Interviewer: What is the target?

Designer: Ribosome-binding factor A, a bacterial protein that helps the small ribosomal subunit mature.

Interviewer: And the site?

Designer: The end of a helix, the loop after it and a neighbouring strand, where exposed hydrophobic side chains lie among charged ones.

Interviewer: The target sequence is: MATDHPRARKLGERIKVIVAEALERGVVKDARLGFVTITDVRCTGDLQHATIFYTVYGSDEERTETEAALKANTGRIRGEVGRNLTTRLTPSIEFVLRRNSQSVGYRRPNEELNTFG

The starting design, an 89-residue helical minibinder, is: SYDREYRRFYRVVSEFYGLLDRFQPSSAEQQRIKDRFARIVGADHKQAVRDLAADLSSRETRRKIREIRRNRREVEAMVRELRRLIAAQ

Structure prediction before any mutation:
Amino acid sequence: MATDHPRARKLGERIKVIVAEALERGVVKDARLGFVTITDVRCTGDLQHATIFYTVYGSDEERTETEAALKANTGRIRGEVGRNLTTRLTPSIEFVLRRNSQSVGYRRPNEELNTFG
Amino acid sequence: SYDREYRRFYRVVSEFYGLLDRFQPSSAEQQRIKDRFARIVGADHKQAVRDLAADLSSRETRRKIREIRRNRREVEAMVRELRRLIAAQ
């Protein structure tokens, strides 16, 4: 495994909480945004870069739209991170989609339920 | 406010999603719960995000609050049902 950096690990844990709470508060007001779960945050040892791993519920279209929304709103999210950190510098952030490996019930919602309404 | 209601909705959806990780569908009833949830996380959530971004009149805001509260209560009911199903496993 790569280098063990306790400060980078602790910073990643903080950023994970900050970003998850920002999404919950509705900081990203972009209609392309799907339902996002933050799964992990990893920072470089120099604390200058953070990679935010996430999953999105739904279809590939929802994943693509969500990726675009997060990219367009990266500055706003980084602002939330900086506002909630005590350090002088805020790392740059980048979003990386993880595949959803959940139970079979997640992969293809039953379209019959969606049409019953 | 609408933003407060969005936060409440988001929290319940997150709770339900977390419970689904501990549960494998084993019957048509369980699958129906997952399918109903899929509509909420897809279409209803996207509409809620649009409503966060919109410049709505006071009347429209009250209507949207009623809609998102109704959707939240539906998810709350599904959380209760899923908890019962998990406990029976």

How do they meet?

Designer: On the binder's first helix, Tyr10, Val13 and Tyr17 gather around target Phe35, while Arg7 and Arg11 form salt bridges with target Glu24. The second helix also covers Phe35 and reaches target Lys29. None of these binders has been made or assayed, so all structures and outcomes are computed. Each step makes replacements in the parent, the best design so far, and is compared with it.

Interviewer: What does R7H+Y10R+K46Y do?

Designer: It is predicted to impair binding greatly, leaving no reliable pose. In the parent, Tyr10 lies against target Leu23, Glu24 and Phe35 and hydrogen-bonds to the Val36 backbone. Arginine may suit that partly hydrophobic pocket poorly, but the salt bridges from Arg7 to target Glu24 and Lys46 to target Glu65 go too.

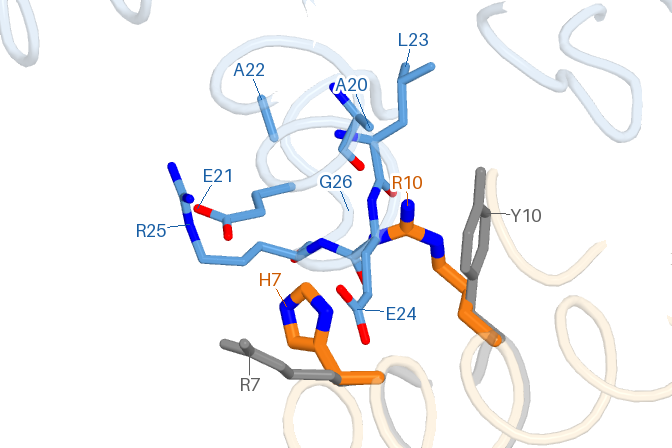
Y10R and R7H overlaid on the parent's pose near target Leu23 and Glu24, with old side chains gray, new ones orange and target residues blue. In every panel, a dashed line is a polar contact in that particular model; the description keeps to bonds found in a majority of the models.

Interviewer: And K34R+L52M?

Designer: The modelled interaction gets much weaker, with no dependable placement. Binder Lys34 only grazes target Tyr57, while Leu52 rests against target Lys29. Both replacements are conservative, and the contacts don't explain so large a loss.

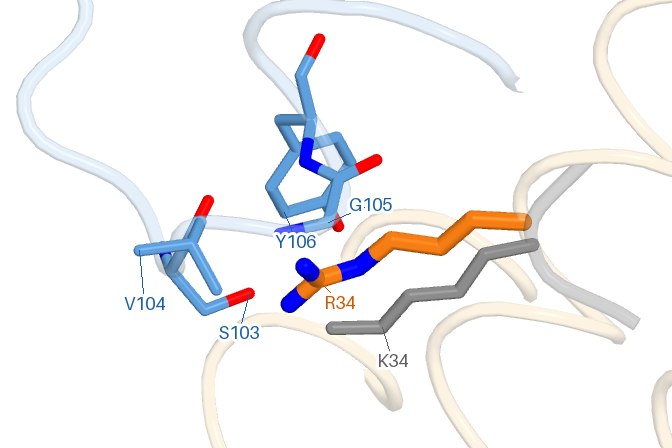
K34R overlaid on the parent's pose, near target Val104 and Tyr106.

Interviewer: How about R7K+V41E?

Designer: It comes out far behind in the prediction, and its pose is uncertain. Lysine keeps the charge that faces target Glu24. Val41, however, touches target Phe35 and Tyr57, and burying a carboxylate against those rings could be costly.

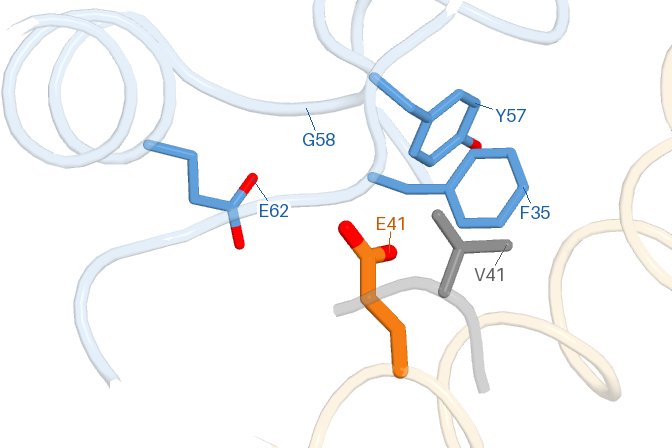
V41E overlaid on the parent's pose, beside target Phe35 and Tyr57.

Interviewer: What about R7L+R32F+R39M?

Designer: Predicted binding is sharply reduced, and no clear pose emerges. Leucine cannot keep Arg7's salt bridge with target Glu24. Binder Arg32 and Arg39 have no lasting target contact, though making them hydrophobic might affect the binder itself.

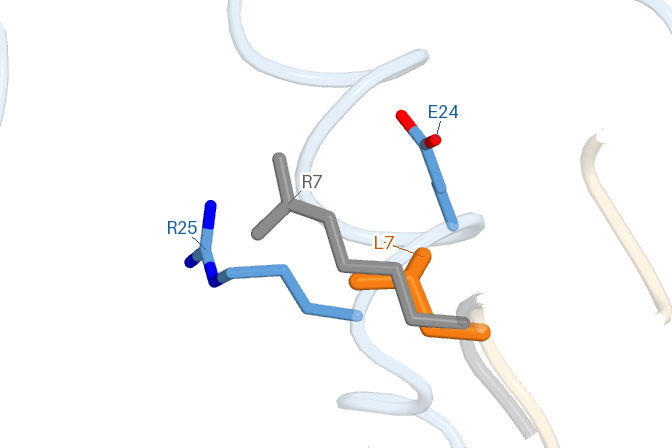
R7L overlaid on the parent's pose, by target Glu24 and Arg25.

Interviewer: And L20F+K46R+V49R?

Designer: That is predicted to weaken binding, and the binder shifts. Arg49 trades valine's contact with target Lys29 for packing on Leu33 and hydrogen bonds to the Val28 and Leu33 backbones. Arg46 only brushes the target, losing lysine's salt bridge to Glu65, and Phe20 loses leucine's faint touch on target Tyr106. The new hydrogen bonds apparently don't repay the losses.

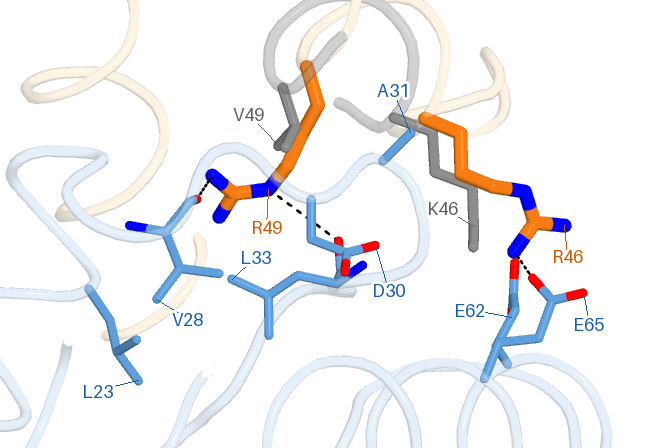
V49R and K46R with target Val28, Leu33, Glu62 and Glu65.

Interviewer: What happens with R7H+G18D+F23W?

Designer: The modelled interaction gets much stronger, and this becomes the parent. His7 still lies against target Glu24, with a hydrogen bond in place of the salt bridge. Binder positions 18 and 23 have no stable target contact before or after. The pose moves: binder Asp3 gains a salt bridge to target Lys29, Val49 meets target Ala31, and Ala53 meets target Asp30. That closer fit to the loop may explain the gain, but no single replacement can be credited. R7H also appeared in the opening step's loss, so its company matters.

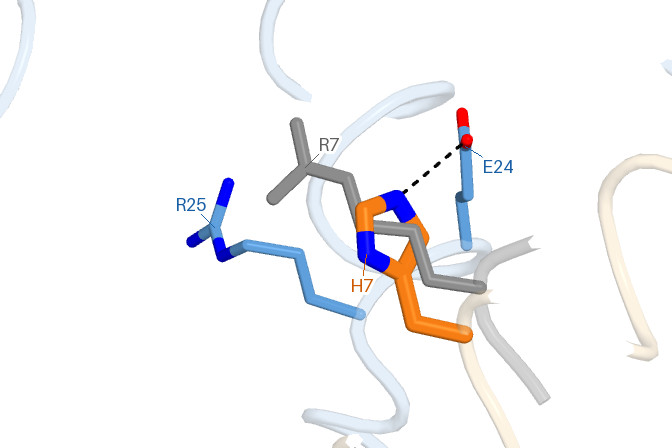
R7H beside target Glu24 and Arg25.

Interviewer: From that parent, what does Q24R+H45F+M78L do?

Designer: It is predicted to impair binding severely, with no trustworthy pose. Only His45 is at the interface, against target Gly34 and Phe35. Phenylalanine is larger and cannot hydrogen-bond, so it may fit poorly beside the backbone that glycine leaves exposed.

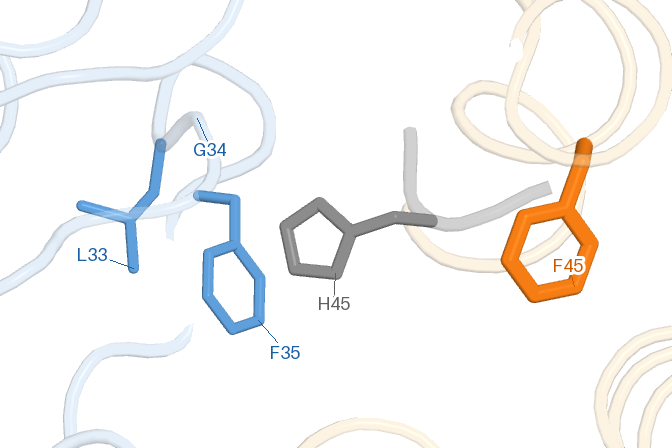
H45F overlaid on the parent's pose, against target Gly34 and Phe35.

Interviewer: And Y10N+H45F?

Designer: This comes out far behind in the prediction, without a settled pose. Both positions contact target Phe35. Asparagine is probably too short to span Tyr10's pocket and reach the target's Val36 backbone, though H45F could also be responsible.

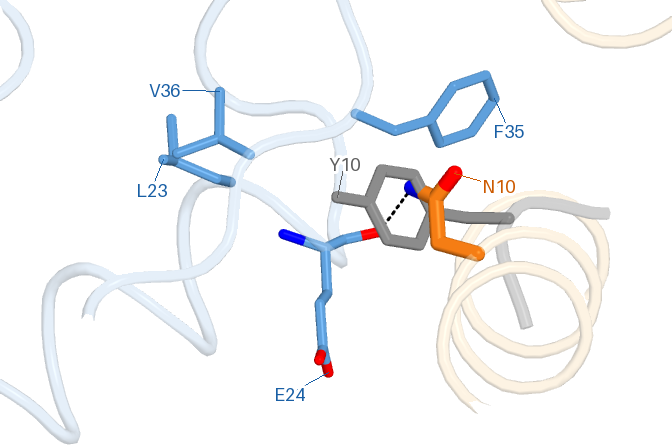
Y10N among target Leu23, Glu24, Phe35 and Val36.

Interviewer: How does D3E+Y17F+R50K fare?

Designer: Predicted binding is essentially unchanged, so the parent stays. Glu3 keeps the salt bridge to target Lys29 and adds packing against it. Phe17 sits on target Phe35 and Tyr57 as tyrosine does, although a backbone hydrogen bond to Tyr57 is lost. Position 50 skims target Ala31 either way. This suggests the charge at 3 and the ring at 17 matter more than the exact residue.

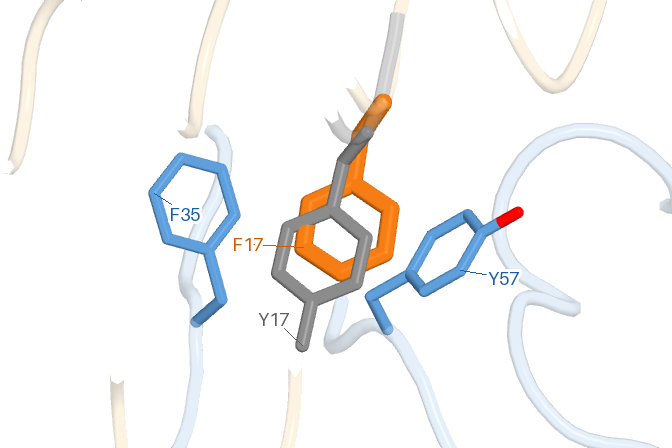
Y17F against target Phe35 and Tyr57.

Interviewer: What about L52K+A53M?

Designer: The modelled interaction gets far weaker, and the binder finds no definite position. Leu52 lies on target Gly26 and Lys29, and Ala53 nestles against target Lys29, Asp30 and Ala31. A new lysine could repel Lys29, and methionine could crowd the loop.

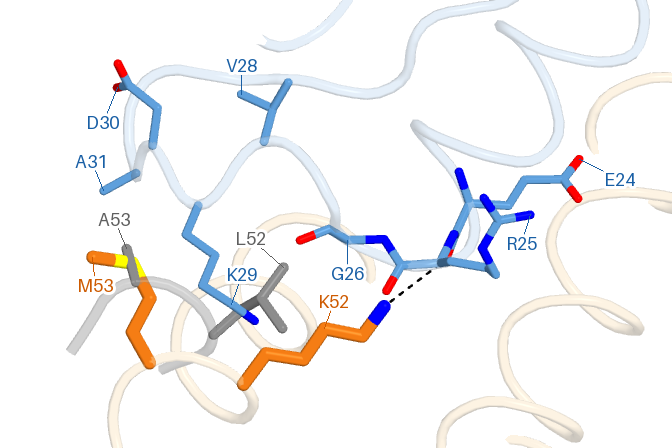
L52K and A53M along the target loop from Gly26 to Ala31.

Interviewer: And Y10N+Q24F+R50Y?

Designer: Predicted binding is greatly reduced, with the pose unresolved. Binder Gln24 has no regular target contact, and Arg50 only skims target Ala31. Losing Tyr10's ring and hydrogen bond is the likeliest cause.

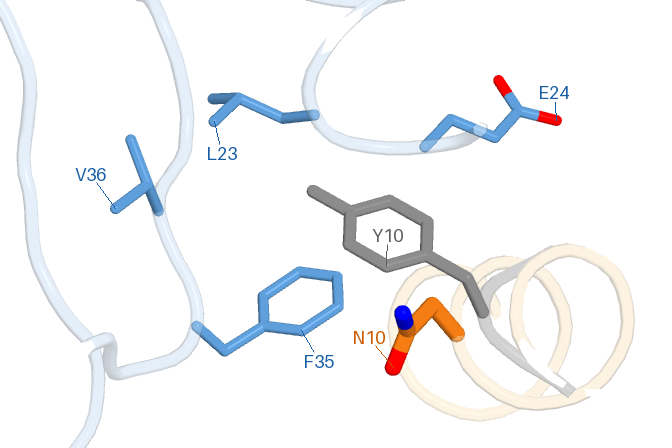
Y10N overlaid on the parent's pose, near target Leu23, Phe35 and Val36.

Interviewer: What does Y10N+Q24A+H45F give?

Designer: It is predicted to weaken binding greatly, again without a reliable pose. Both Tyr10 and His45 are taken from around target Phe35, and changing the binder's loop residue Gln24 as well doesn't rescue that pairing.

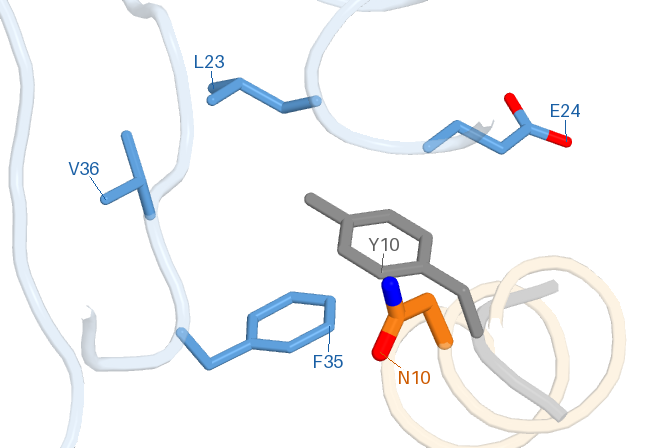
Y10N overlaid on the parent's pose, facing target Glu24, Phe35 and Val36.

Interviewer: And Y10E+P25F?

Designer: It comes out far behind in the prediction, with no firm placement. Glutamate swaps Tyr10's ring for a negative charge near target Glu24, which probably repels it. Binder Pro25 makes no lasting target contact, but may help shape its own loop.

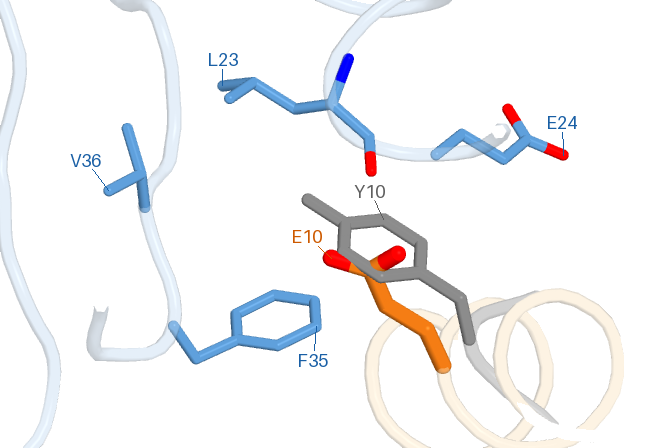
Y10E overlaid on the parent's pose, near target Leu23, Glu24 and Phe35.

Interviewer: How about K46R+A53L?

Designer: The modelled interaction gets much weaker, and the pose is uncertain. Leucine may be too bulky where Ala53 meets target Lys29, Asp30 and Ala31. Lys46's salt bridge to target Glu65 is also at risk, since the earlier variant with Arg46 lacks it.

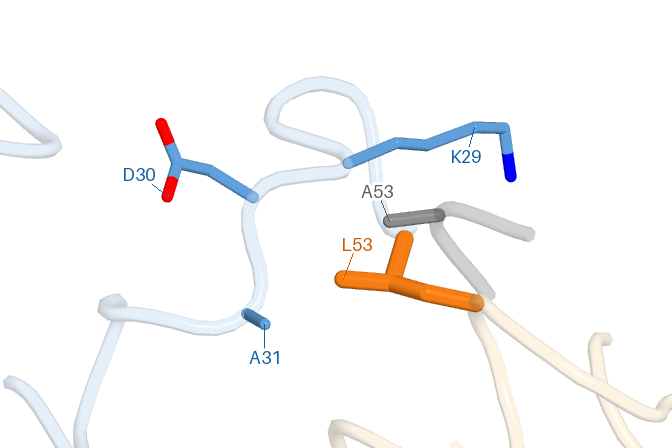
A53L beside target Lys29, Asp30 and Ala31.

Interviewer: And D21Y+L52I?

Designer: Predicted binding is heavily reduced, and no dependable pose remains. Asp21 hydrogen-bonds to target Tyr57 and touches Gln102, an arrangement a large ring might disrupt. Isoleucine branches nearer the backbone than Leu52 and may sit differently on target Gly26 and Lys29.

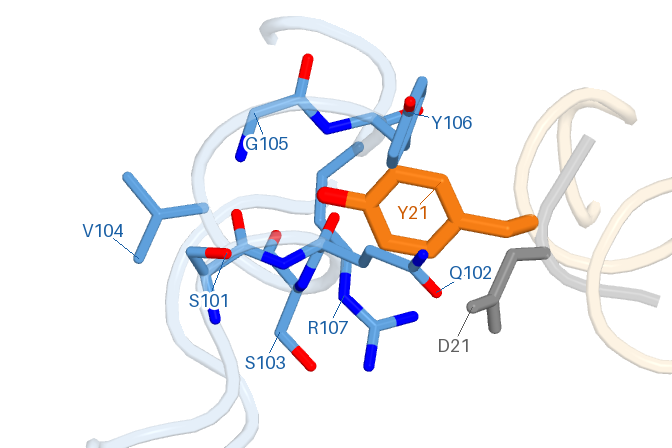
D21Y overlaid on the parent's pose, near target Gln102 and Val104.

Interviewer: What happens with P25E+R50M?

Designer: It is predicted to impair binding greatly, with no clear pose. Binder Pro25 has no stable target contact and Arg50 hardly reaches target Ala31, so the contacts don't explain it. Losing proline might loosen the binder's loop.

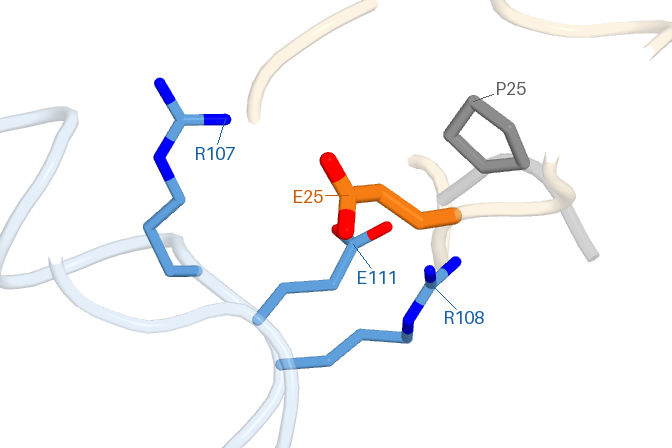
P25E overlaid on the parent's pose, with target Arg107, Arg108 and Glu111.

Interviewer: And Y6F+A53P?

Designer: This comes out far behind in the prediction, lacking a settled pose. Tyr6 rests on target Gly26, and phenylalanine retains the ring. Proline is the stronger suspect, since it may bend the second helix where Ala53 meets the target's Lys29 to Ala31.

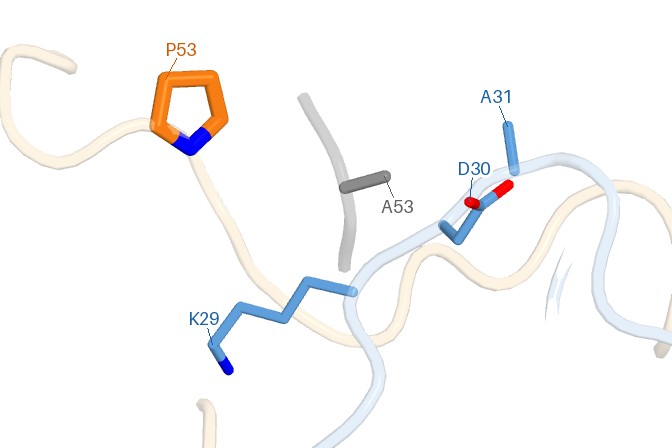
A53P overlaid on the parent's pose, by target Lys29, Asp30 and Ala31.

Interviewer: What does S14R+D21E do?

Designer: It is predicted to improve binding, and becomes the parent. Ser14 simply touches target Phe35. Arg14 keeps that contact and adds hydrogen bonds to the target's Val36 backbone and Thr37. Glu21 gives up aspartate's contacts with target Tyr57 and Gln102 and only grazes Val104. Arginine's reach to the strand plausibly supplies the gain, though neither replacement is assessed alone.

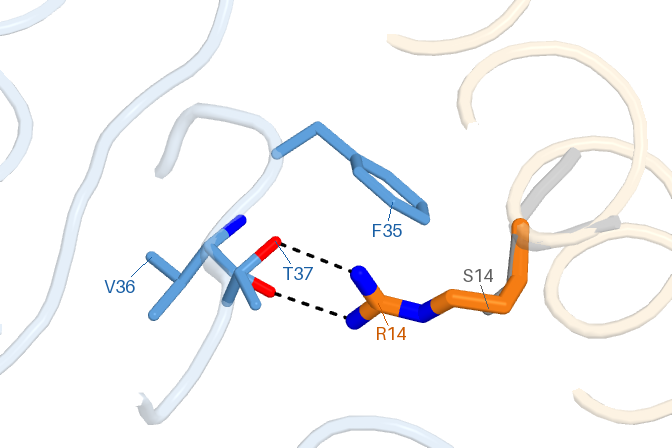
S14R with target Phe35, Val36 and Thr37.

Interviewer: Which design is best overall?

Designer: The one carrying R7H+G18D+F23W and S14R+D21E. It comes out far ahead of the start in the prediction, with a confidently modelled interface.

Its sequence is: SYDREYHRFYRVVREFYDLLERWQPSSAEQQRIKDRFARIVGADHKQAVRDLAADLSSRETRRKIREIRRNRREVEAMVRELRRLIAAQ

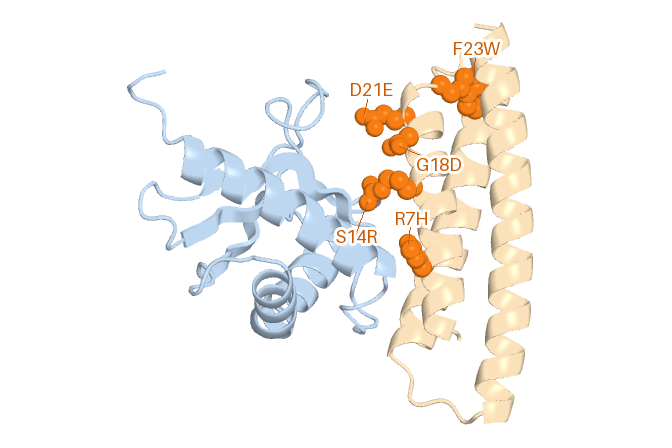
The final complex, with the target pale blue, the binder pale orange and side chains that differ from the start as orange spheres.

Interviewer: So what does this target want from a binder?

Designer: The predictions favor surrounding target Phe35 with binder Tyr10, Val13, an aromatic ring at 17 and His45. Along the target strand, they favor hydrogen-bond donors long enough to reach it, Tyr10 and Arg14. Target Glu24 suits polar partners, His7 and Arg11, and target Lys29 an acidic residue at 3. The target loop is covered by Tyr6, Val49, Leu52 and a small Ala53.

They disfavor replacing Tyr10 with asparagine or a charged residue, putting an acid at 41 or phenylalanine at 45, placing bulk or proline at 53, and disturbing Leu52 or Pro25. Every step combines replacements, so these preferences for individual positions remain inferences.